# Tuning a minibinder against a bacterial DUF5655 domain-containing protein

Target, a DUF5655 domain-containing protein: MSNEDVVDELYSGPKADLRPIHDRVMEMVEVLGEFEIAPKKTYLSLRRKRQFAMVGPATKTRVEVGLNMKGIEPTERLILLPPGGMCNYKVNLTDPEQVDAELIAWMRTAYDSAG

Starting binder: SEEETLKAIILALAELSLRLHQMKRAAEGDGRRRREYARAIAIVNALFDEAVRMYREAKERRRRREQQQ

Predicted complex (target, then binder):
């Protein structure tokens, strides 16, 4: 199954309206530099030497961006997750406009730490 | 190239936004300064959105040229 096929499946049916959010996230991640995509059953794993982010439709109304980075102060928007998961922070997105400069700065922090 | 310059601008604006948000959080209890930083953040967000549009358009122009060659 290709990466495009996986994305088409992830954003099908009741989650189809989330596709614009996903597409804007991926557009912005490409600005950061080179990386690999490892598609999973419910999300995309974004990787350099290790995973720096994950992007997927968490609910019918929300895309989650998970991030791996250390020592960043949580905010109401940047949620610190319990240890042992795939990422240690997450950001919830319900609108393409929330893919903004602040989110990209966090994604760059994670990206830089993984290479 | 135009694309590489726009990428650098987008990333610079992202960094500026991060620093302004840090300043705003550090100004807790000072409503006037928090509003000033919020205004600055809004301006940076507008520039960021414009840079992203320009970057998208530059990529589209390159893709069209490559398809015609």
């Amino acid at each position: 199954m290709s990466n495009e096929d996986v994305v088409d499946e992830l954003y099908s049916g009741p989650k189809a309206d989330l596709r614009p959010i996903h597409d804007r996230v991926m557009e912005m991640v490409e600005v950061l530099g080179e990386f690999e995509i490892a598609p999973k059953k419910t999300y995309l794993s974004l990787r350099r030497k290790r995973q720096f982010a994950m992007v997927g439709p968490a609910t019918k109304t929300r895309v989650e961006v998970g991030l791996n980075m250390k020592g960043i102060e949580p905010t109401e928007r940047l949620i610190l997750l319990p240890p042992g998961g795939m990422c240690n922070y997450k950001v919830n997105l319900t609108d393409p406009e929330q893919v903004d400069a602040e989110l990209i700065a966090w994604m760059r922090t994670a990206y830089d730490s993984a290479g | 190239s135009e694309e590489e310059t726009l990428k650098a601008i987008i990333l610079a604006l992202a960094e500026l936004s991060l620093r302004l948000h840090q300043m705003k959080r550090a100004a807790e209890g000072d409503g006037r300064r928090r509003r000033e930083y919020a205004r600055a953040i809004a301006i940076v967000n507008a520039l960021f959105d414009e840079a992203v549009r320009m970057y998208r358009e530059a990529k589209e122009r390159r893709r069209r040229r490559e398809q015609q060659q």

All structures and binding effects here were computed, and only experiments could confirm them.

## 1. K7R and F48W

Swapping the binder's K7 to arginine and F48 to tryptophan left the modelled interface about level, so the starting design remained the parent sequence. In helix 1, R7 kept the lysine's contact with target V31 and added hydrogen bonding to the backbone of V31 and L32. In helix 2, W48 covered the same target residues as phenylalanine: M28, D100, A101 and I104. The extra bonding and larger ring brought no net benefit.

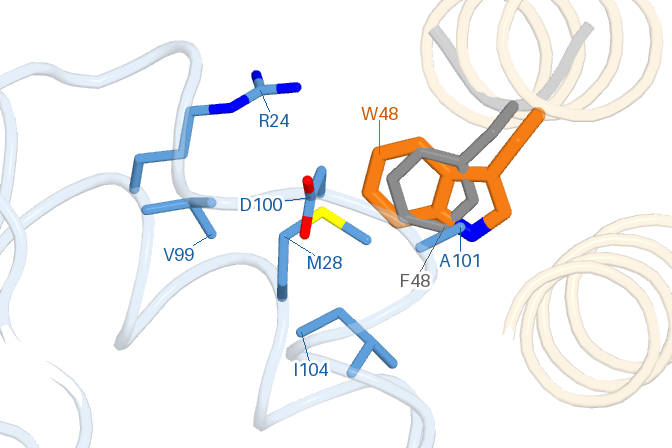
F48W near target M28, D100, A101 and I104, with the old side chain gray, the new one orange and target residues blue. Only one of the repeated predictions is pictured each time, with dashes for its possible hydrogen bonds; the text counts only contacts that most of the models share.

## 2. L18I and R56E

The L18I and R56E mutant ranked lower and was dropped. The binder sat differently: position 18 left target A105 for E27, M28 and V31, while position 56 lost its salt bridge to target E27 and only grazed A105. Placing an acid opposite E27 may have disfavored the original arrangement, though the branched isoleucine could also have contributed.

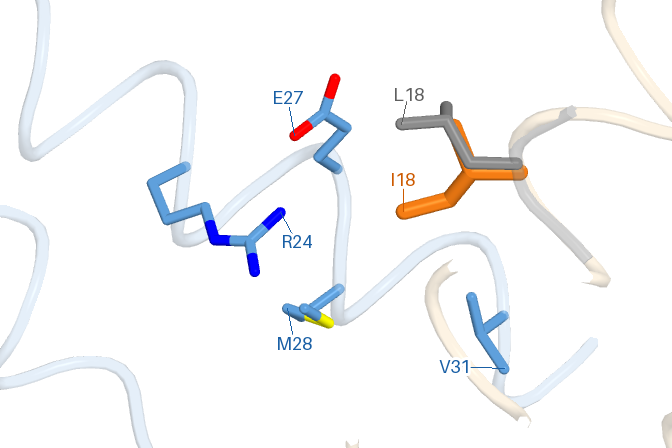
L18I near target E27, M28 and V31, with the old binder overlaid on the new pose.

## 3. K59P

With K59P, the modelled interface deteriorated sharply. The lysine had only brushed target E30, yet the mutant could not be placed reliably on the target. Proline lacks a backbone amide hydrogen and disrupts helices, so distortion of binder helix 2 seemed likelier than the loss of so faint a contact.

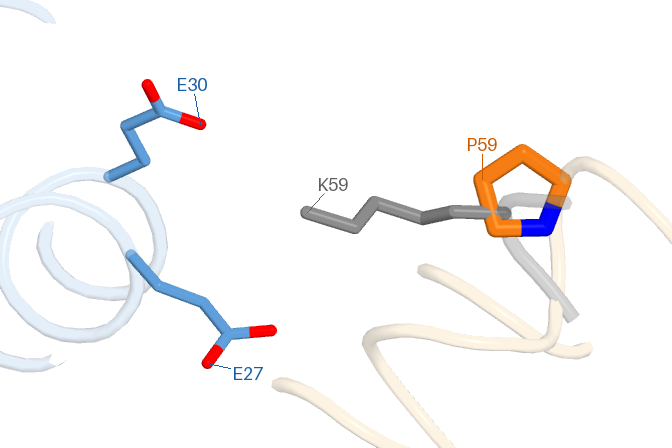
K59P near target E27 and E30, with the mutant overlaid on the earlier pose.

## 4. E15Y and K59R

E15Y with K59R ranked about the same as the parent sequence and was not kept. Binder R59 formed salt bridges with target E27 and E30, a natural match for arginine. Y15 just reached target A105, where glutamate had made no lasting contact. Meanwhile binder F48 lost touch with target M28, which may have offset the new charge pairs.

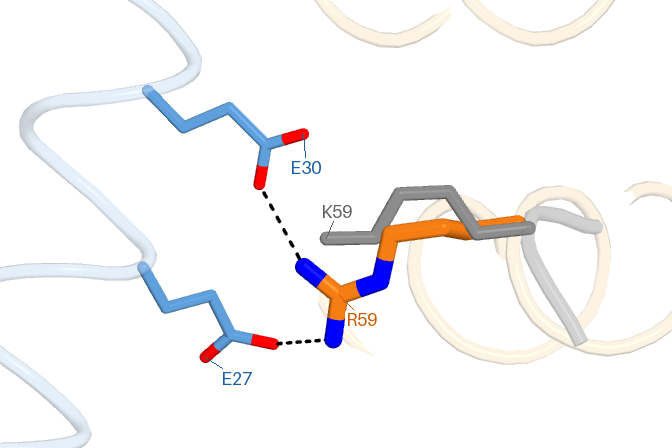
K59R beside target E27 and E30.

## 5. A14Y and Y55F

Combining A14Y and Y55F produced a mutant that ranked far lower, with no dependable binding arrangement. Binder A14 had rested against target I104 and A105, and Y55 against V31. Adding a whole ring where a methyl group had met the target's helix seemed more disruptive than removing a hydroxyl, but this pair alone could not separate the two.

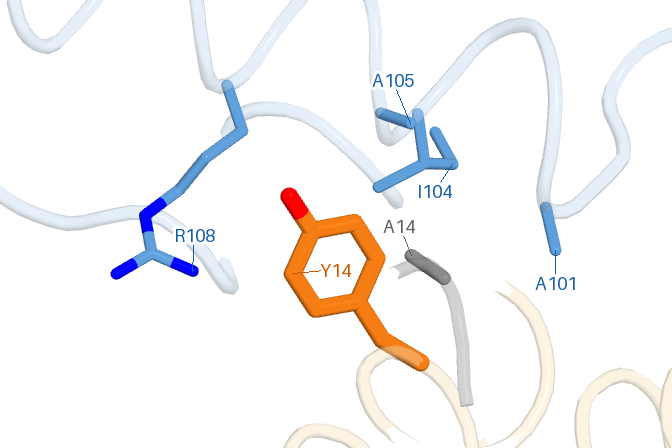
A14Y among target A101, I104, A105 and R108.

## 6. A14R and S17F

The modelled interface deteriorated severely with A14R and S17F, and the binder's placement became uncertain. Both swaps enlarged small helix 1 residues: A14 had faced target I104 and A105, and S17 had faced A101. Either new side chain could plausibly have wedged the helices apart.

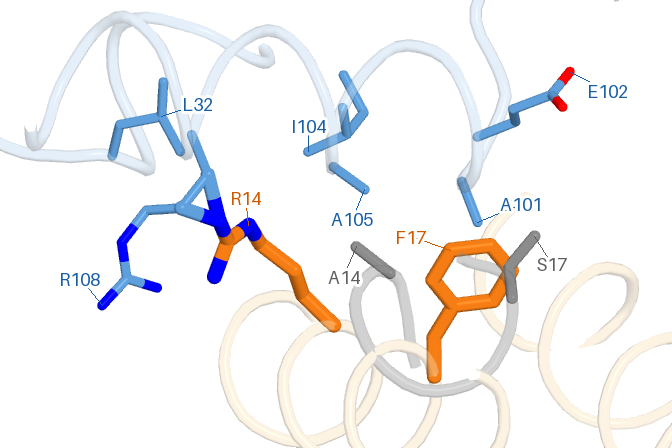
A14R and S17F near target A101, E102, I104 and A105.

## 7. Y55F

On its own, Y55F left the ranking essentially unchanged, and the parent sequence stayed. Phenylalanine lay against target V31 just as tyrosine had, so the hydroxyl appeared dispensable. This pointed to A14Y as the source of trouble in mutant 5.

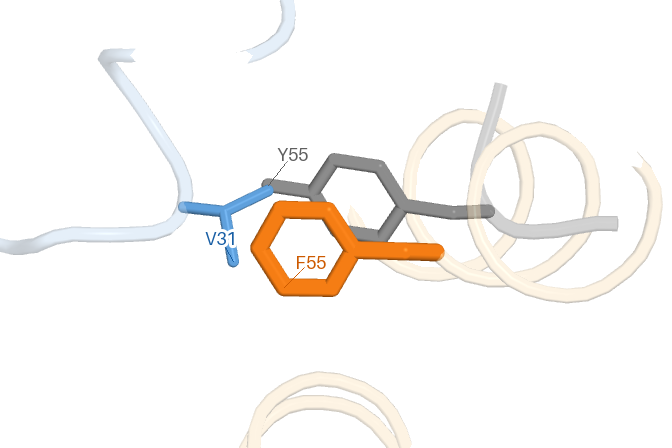
Y55F beside target V31.

## 8. V52I and E60R

The modelled interface improved with V52I and E60R, and this mutant became the parent sequence. Binder I52 kept valine's contact with target M28, while position 60 had no stable target contact before or after. Elsewhere, binder L18 gained target W106 and R56 settled against E27, although L11 lost V31 and A14 lost I104. An extra carbon may have fitted the methionine better, or the added positive charge may have suited the acidic target; neither swap was tested alone.

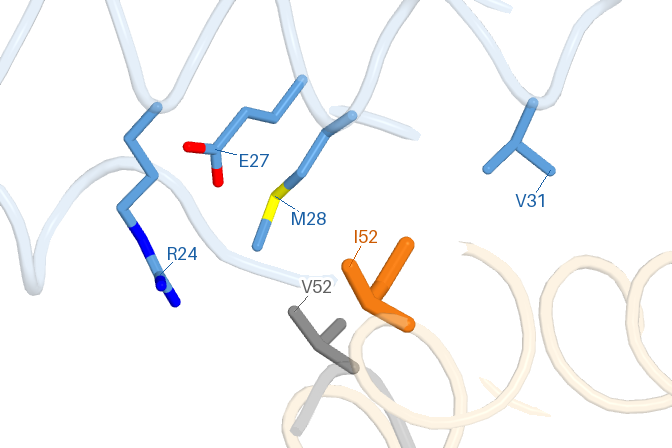
V52I near target R24, E27, M28 and V31.

## 9. R25S

R25S made little difference to the ranking and was not adopted. In the new parent sequence, binder R25 touched target T75 and formed a salt bridge with E102. Serine made neither contact, suggesting that these interactions contributed little overall.

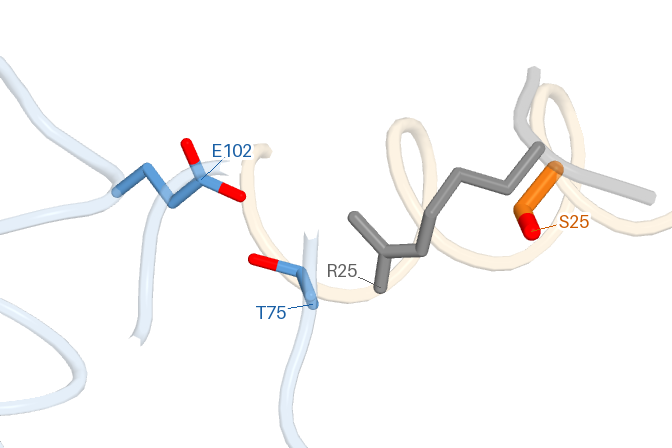
R25S near target T75 and E102.

## 10. S17E and R25K

The mutant carrying S17E and R25K ranked much lower and had no credible placement on the target. Lysine preserved the charge at binder position 25, where even serine had been tolerated, so suspicion fell on S17E. It put a longer, negative side chain against target A101, between the acidic D100 and E102, probably adding both crowding and repulsion.

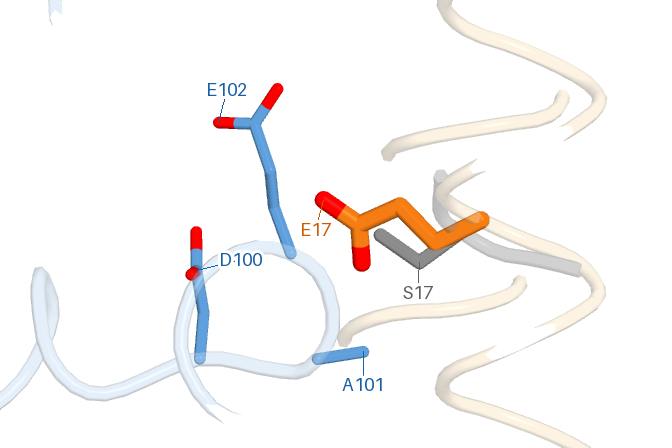
S17E near target D100, A101 and E102.

## 11. K7F and I52Y

K7F and I52Y together made the modelled interface deteriorate greatly. Binder F7 still met target V31, and Y52 kept M28 while adding a hydrogen bond to E27. However, binder I10 lost target V31, R25 lost its salt bridge to E102, and N45 lost the hydrogen bond it made to the A101 backbone in the parent sequence. One or both rings may have nudged the binder out of its fit.

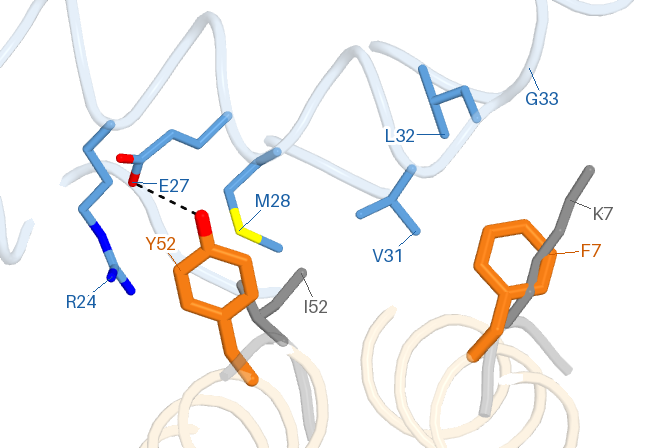
I52Y and K7F near target E27, M28, V31 and L32.

## 12. R25W

The single swap R25W ranked far lower. Tryptophan gave up the contacts with target T75 and E102, but so had serine, at no apparent cost. Binder N45 again lost its hydrogen bond to the target's A101 backbone, while L11 gained V31 and A14 gained A101. The bulky ring may have shifted the binder, although these changes did not fully explain so large a fall.

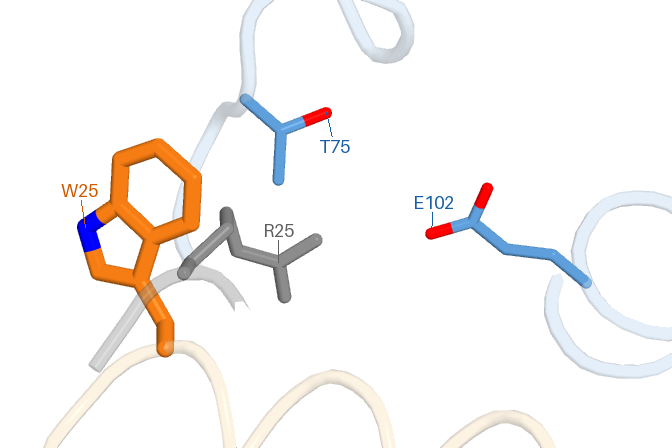
R25W near target T75 and E102.

## 13. S17A

S17A ranked higher and was carried forward as the parent sequence. Alanine touched target A101 as serine had, and the only contact change was binder K7 losing target V31, so the contacts did not explain the gain. Alanine favors helices more than serine does, and shedding a hydroxyl may have suited the nonpolar methyl group opposite.

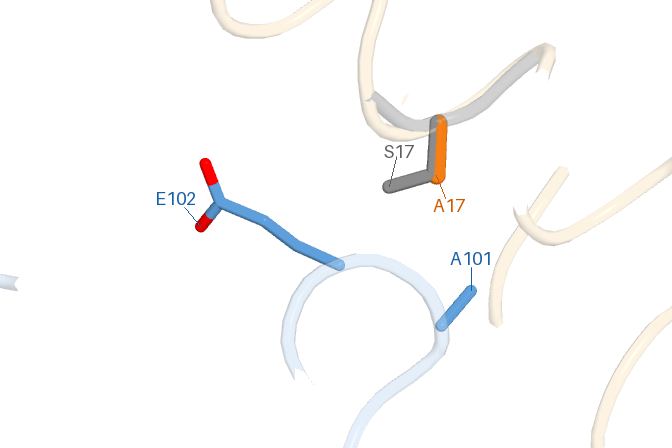
S17A near target A101 and E102.

## 14. A14V and D49W

With A14V and D49W, the modelled interface held steady, and neither swap was retained. Binder V14 touched target I104 as well as A105. W49 traded the salt bridge with target R24 for contact across R24, E27, M28 and V99, plus a hydrogen bond to the V99 backbone. Binder K7 regained target V31, but A17, L18 and R25 lost A101, W106 and T75, respectively. Gains and losses apparently cancelled.

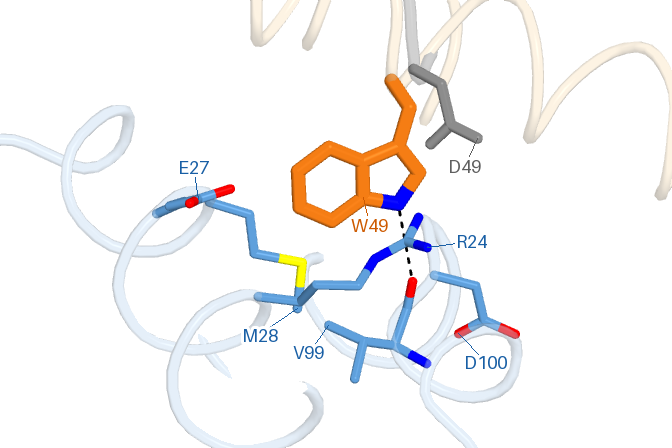
D49W among target R24, E27, M28, V99 and D100.

## 15. A14L and F48M

A14L paired with F48M ranked far below the parent sequence, with no trustworthy model of the complex. Binder A14 had touched target A105, and F48 had spanned M28, A101 and I104. Leucine may have been too large, as suspected for tyrosine and arginine at position 14, but replacing the rigid ring with flexible methionine could also have hurt.

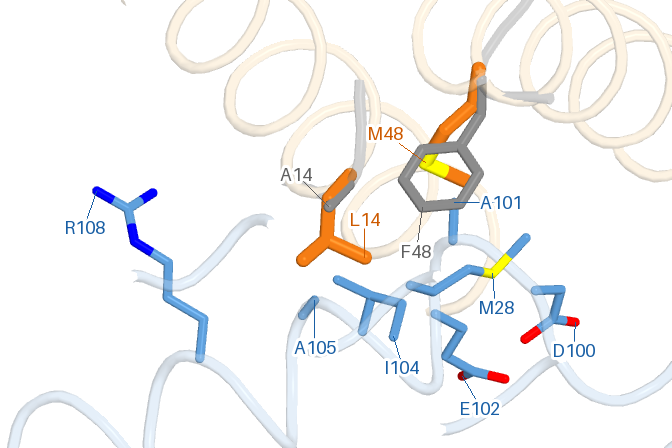
A14L and F48M near target M28, A101, I104 and A105, with the mutant overlaid on the earlier pose.

## 16. H21N and E28S

H21N and E28S improved the modelled interface, and both were kept. Binder N21 lay against target E102, as histidine had, and K7 recovered target V31. The binder's position 28, in a loop, had no persistent target contact in either form. A smaller polar side chain may have fitted better beside E102, or removing an acid may have eased repulsion, but the contacts did not settle the cause.

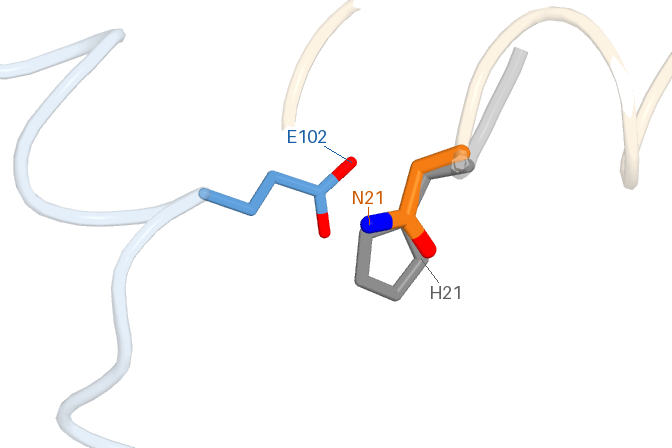
H21N beside target E102.

## The best design

Mutant 16 was the best overall and ranked far higher than the start, with a confidently predicted interface. It carried S17A, H21N, E28S, V52I and E60R.

Final binder: SEEETLKAIILALAELALRLNQMKRAASGDGRRRREYARAIAIVNALFDEAIRMYREAKRRRRRREQQQ

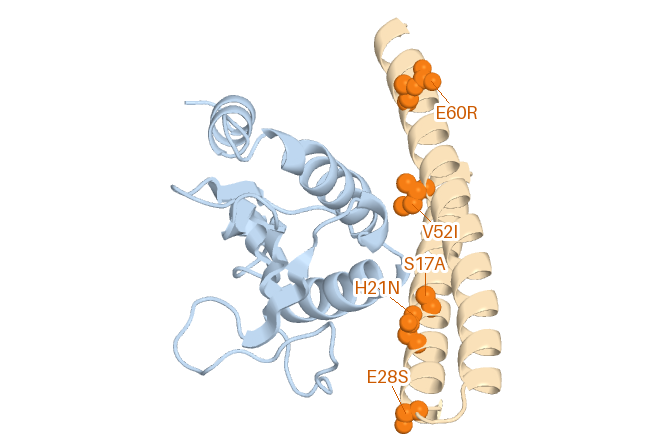
The final complex, with the target pale blue, the binder pale orange and side chains that differ from the start shown as orange spheres.

## What the predictions favored

The predictions favored small binder residues against the target helix bearing A101 and A105. Alanine was best at position 17. Position 14 accepted alanine or valine, whereas every mutant with leucine, tyrosine or arginine there fell sharply, always alongside a second swap.

Around these, the models favored nonpolar binder side chains: L18 against target A105 and W106, an aromatic at 48 over M28, A101 and I104, isoleucine at 52 against M28, and I10 with tyrosine or phenylalanine at 55 against V31.

Polar binder residues completed the predicted interface. N45 bonded to the target's A101 backbone, N21 met E102, D49 paired with R24, and R56 and K59 faced E27 and E30. Individual salt bridges could be expendable, as at position 25, and extra ones did not guarantee a higher rank.

The predictions argued against proline at binder position 59 and tryptophan at 25. Less certainly, since the swaps came in pairs, they disfavored acids at 17 or 56, a ring at 17, and rings at 7 and 52 together. Modest swaps that preserved the existing fit fared best.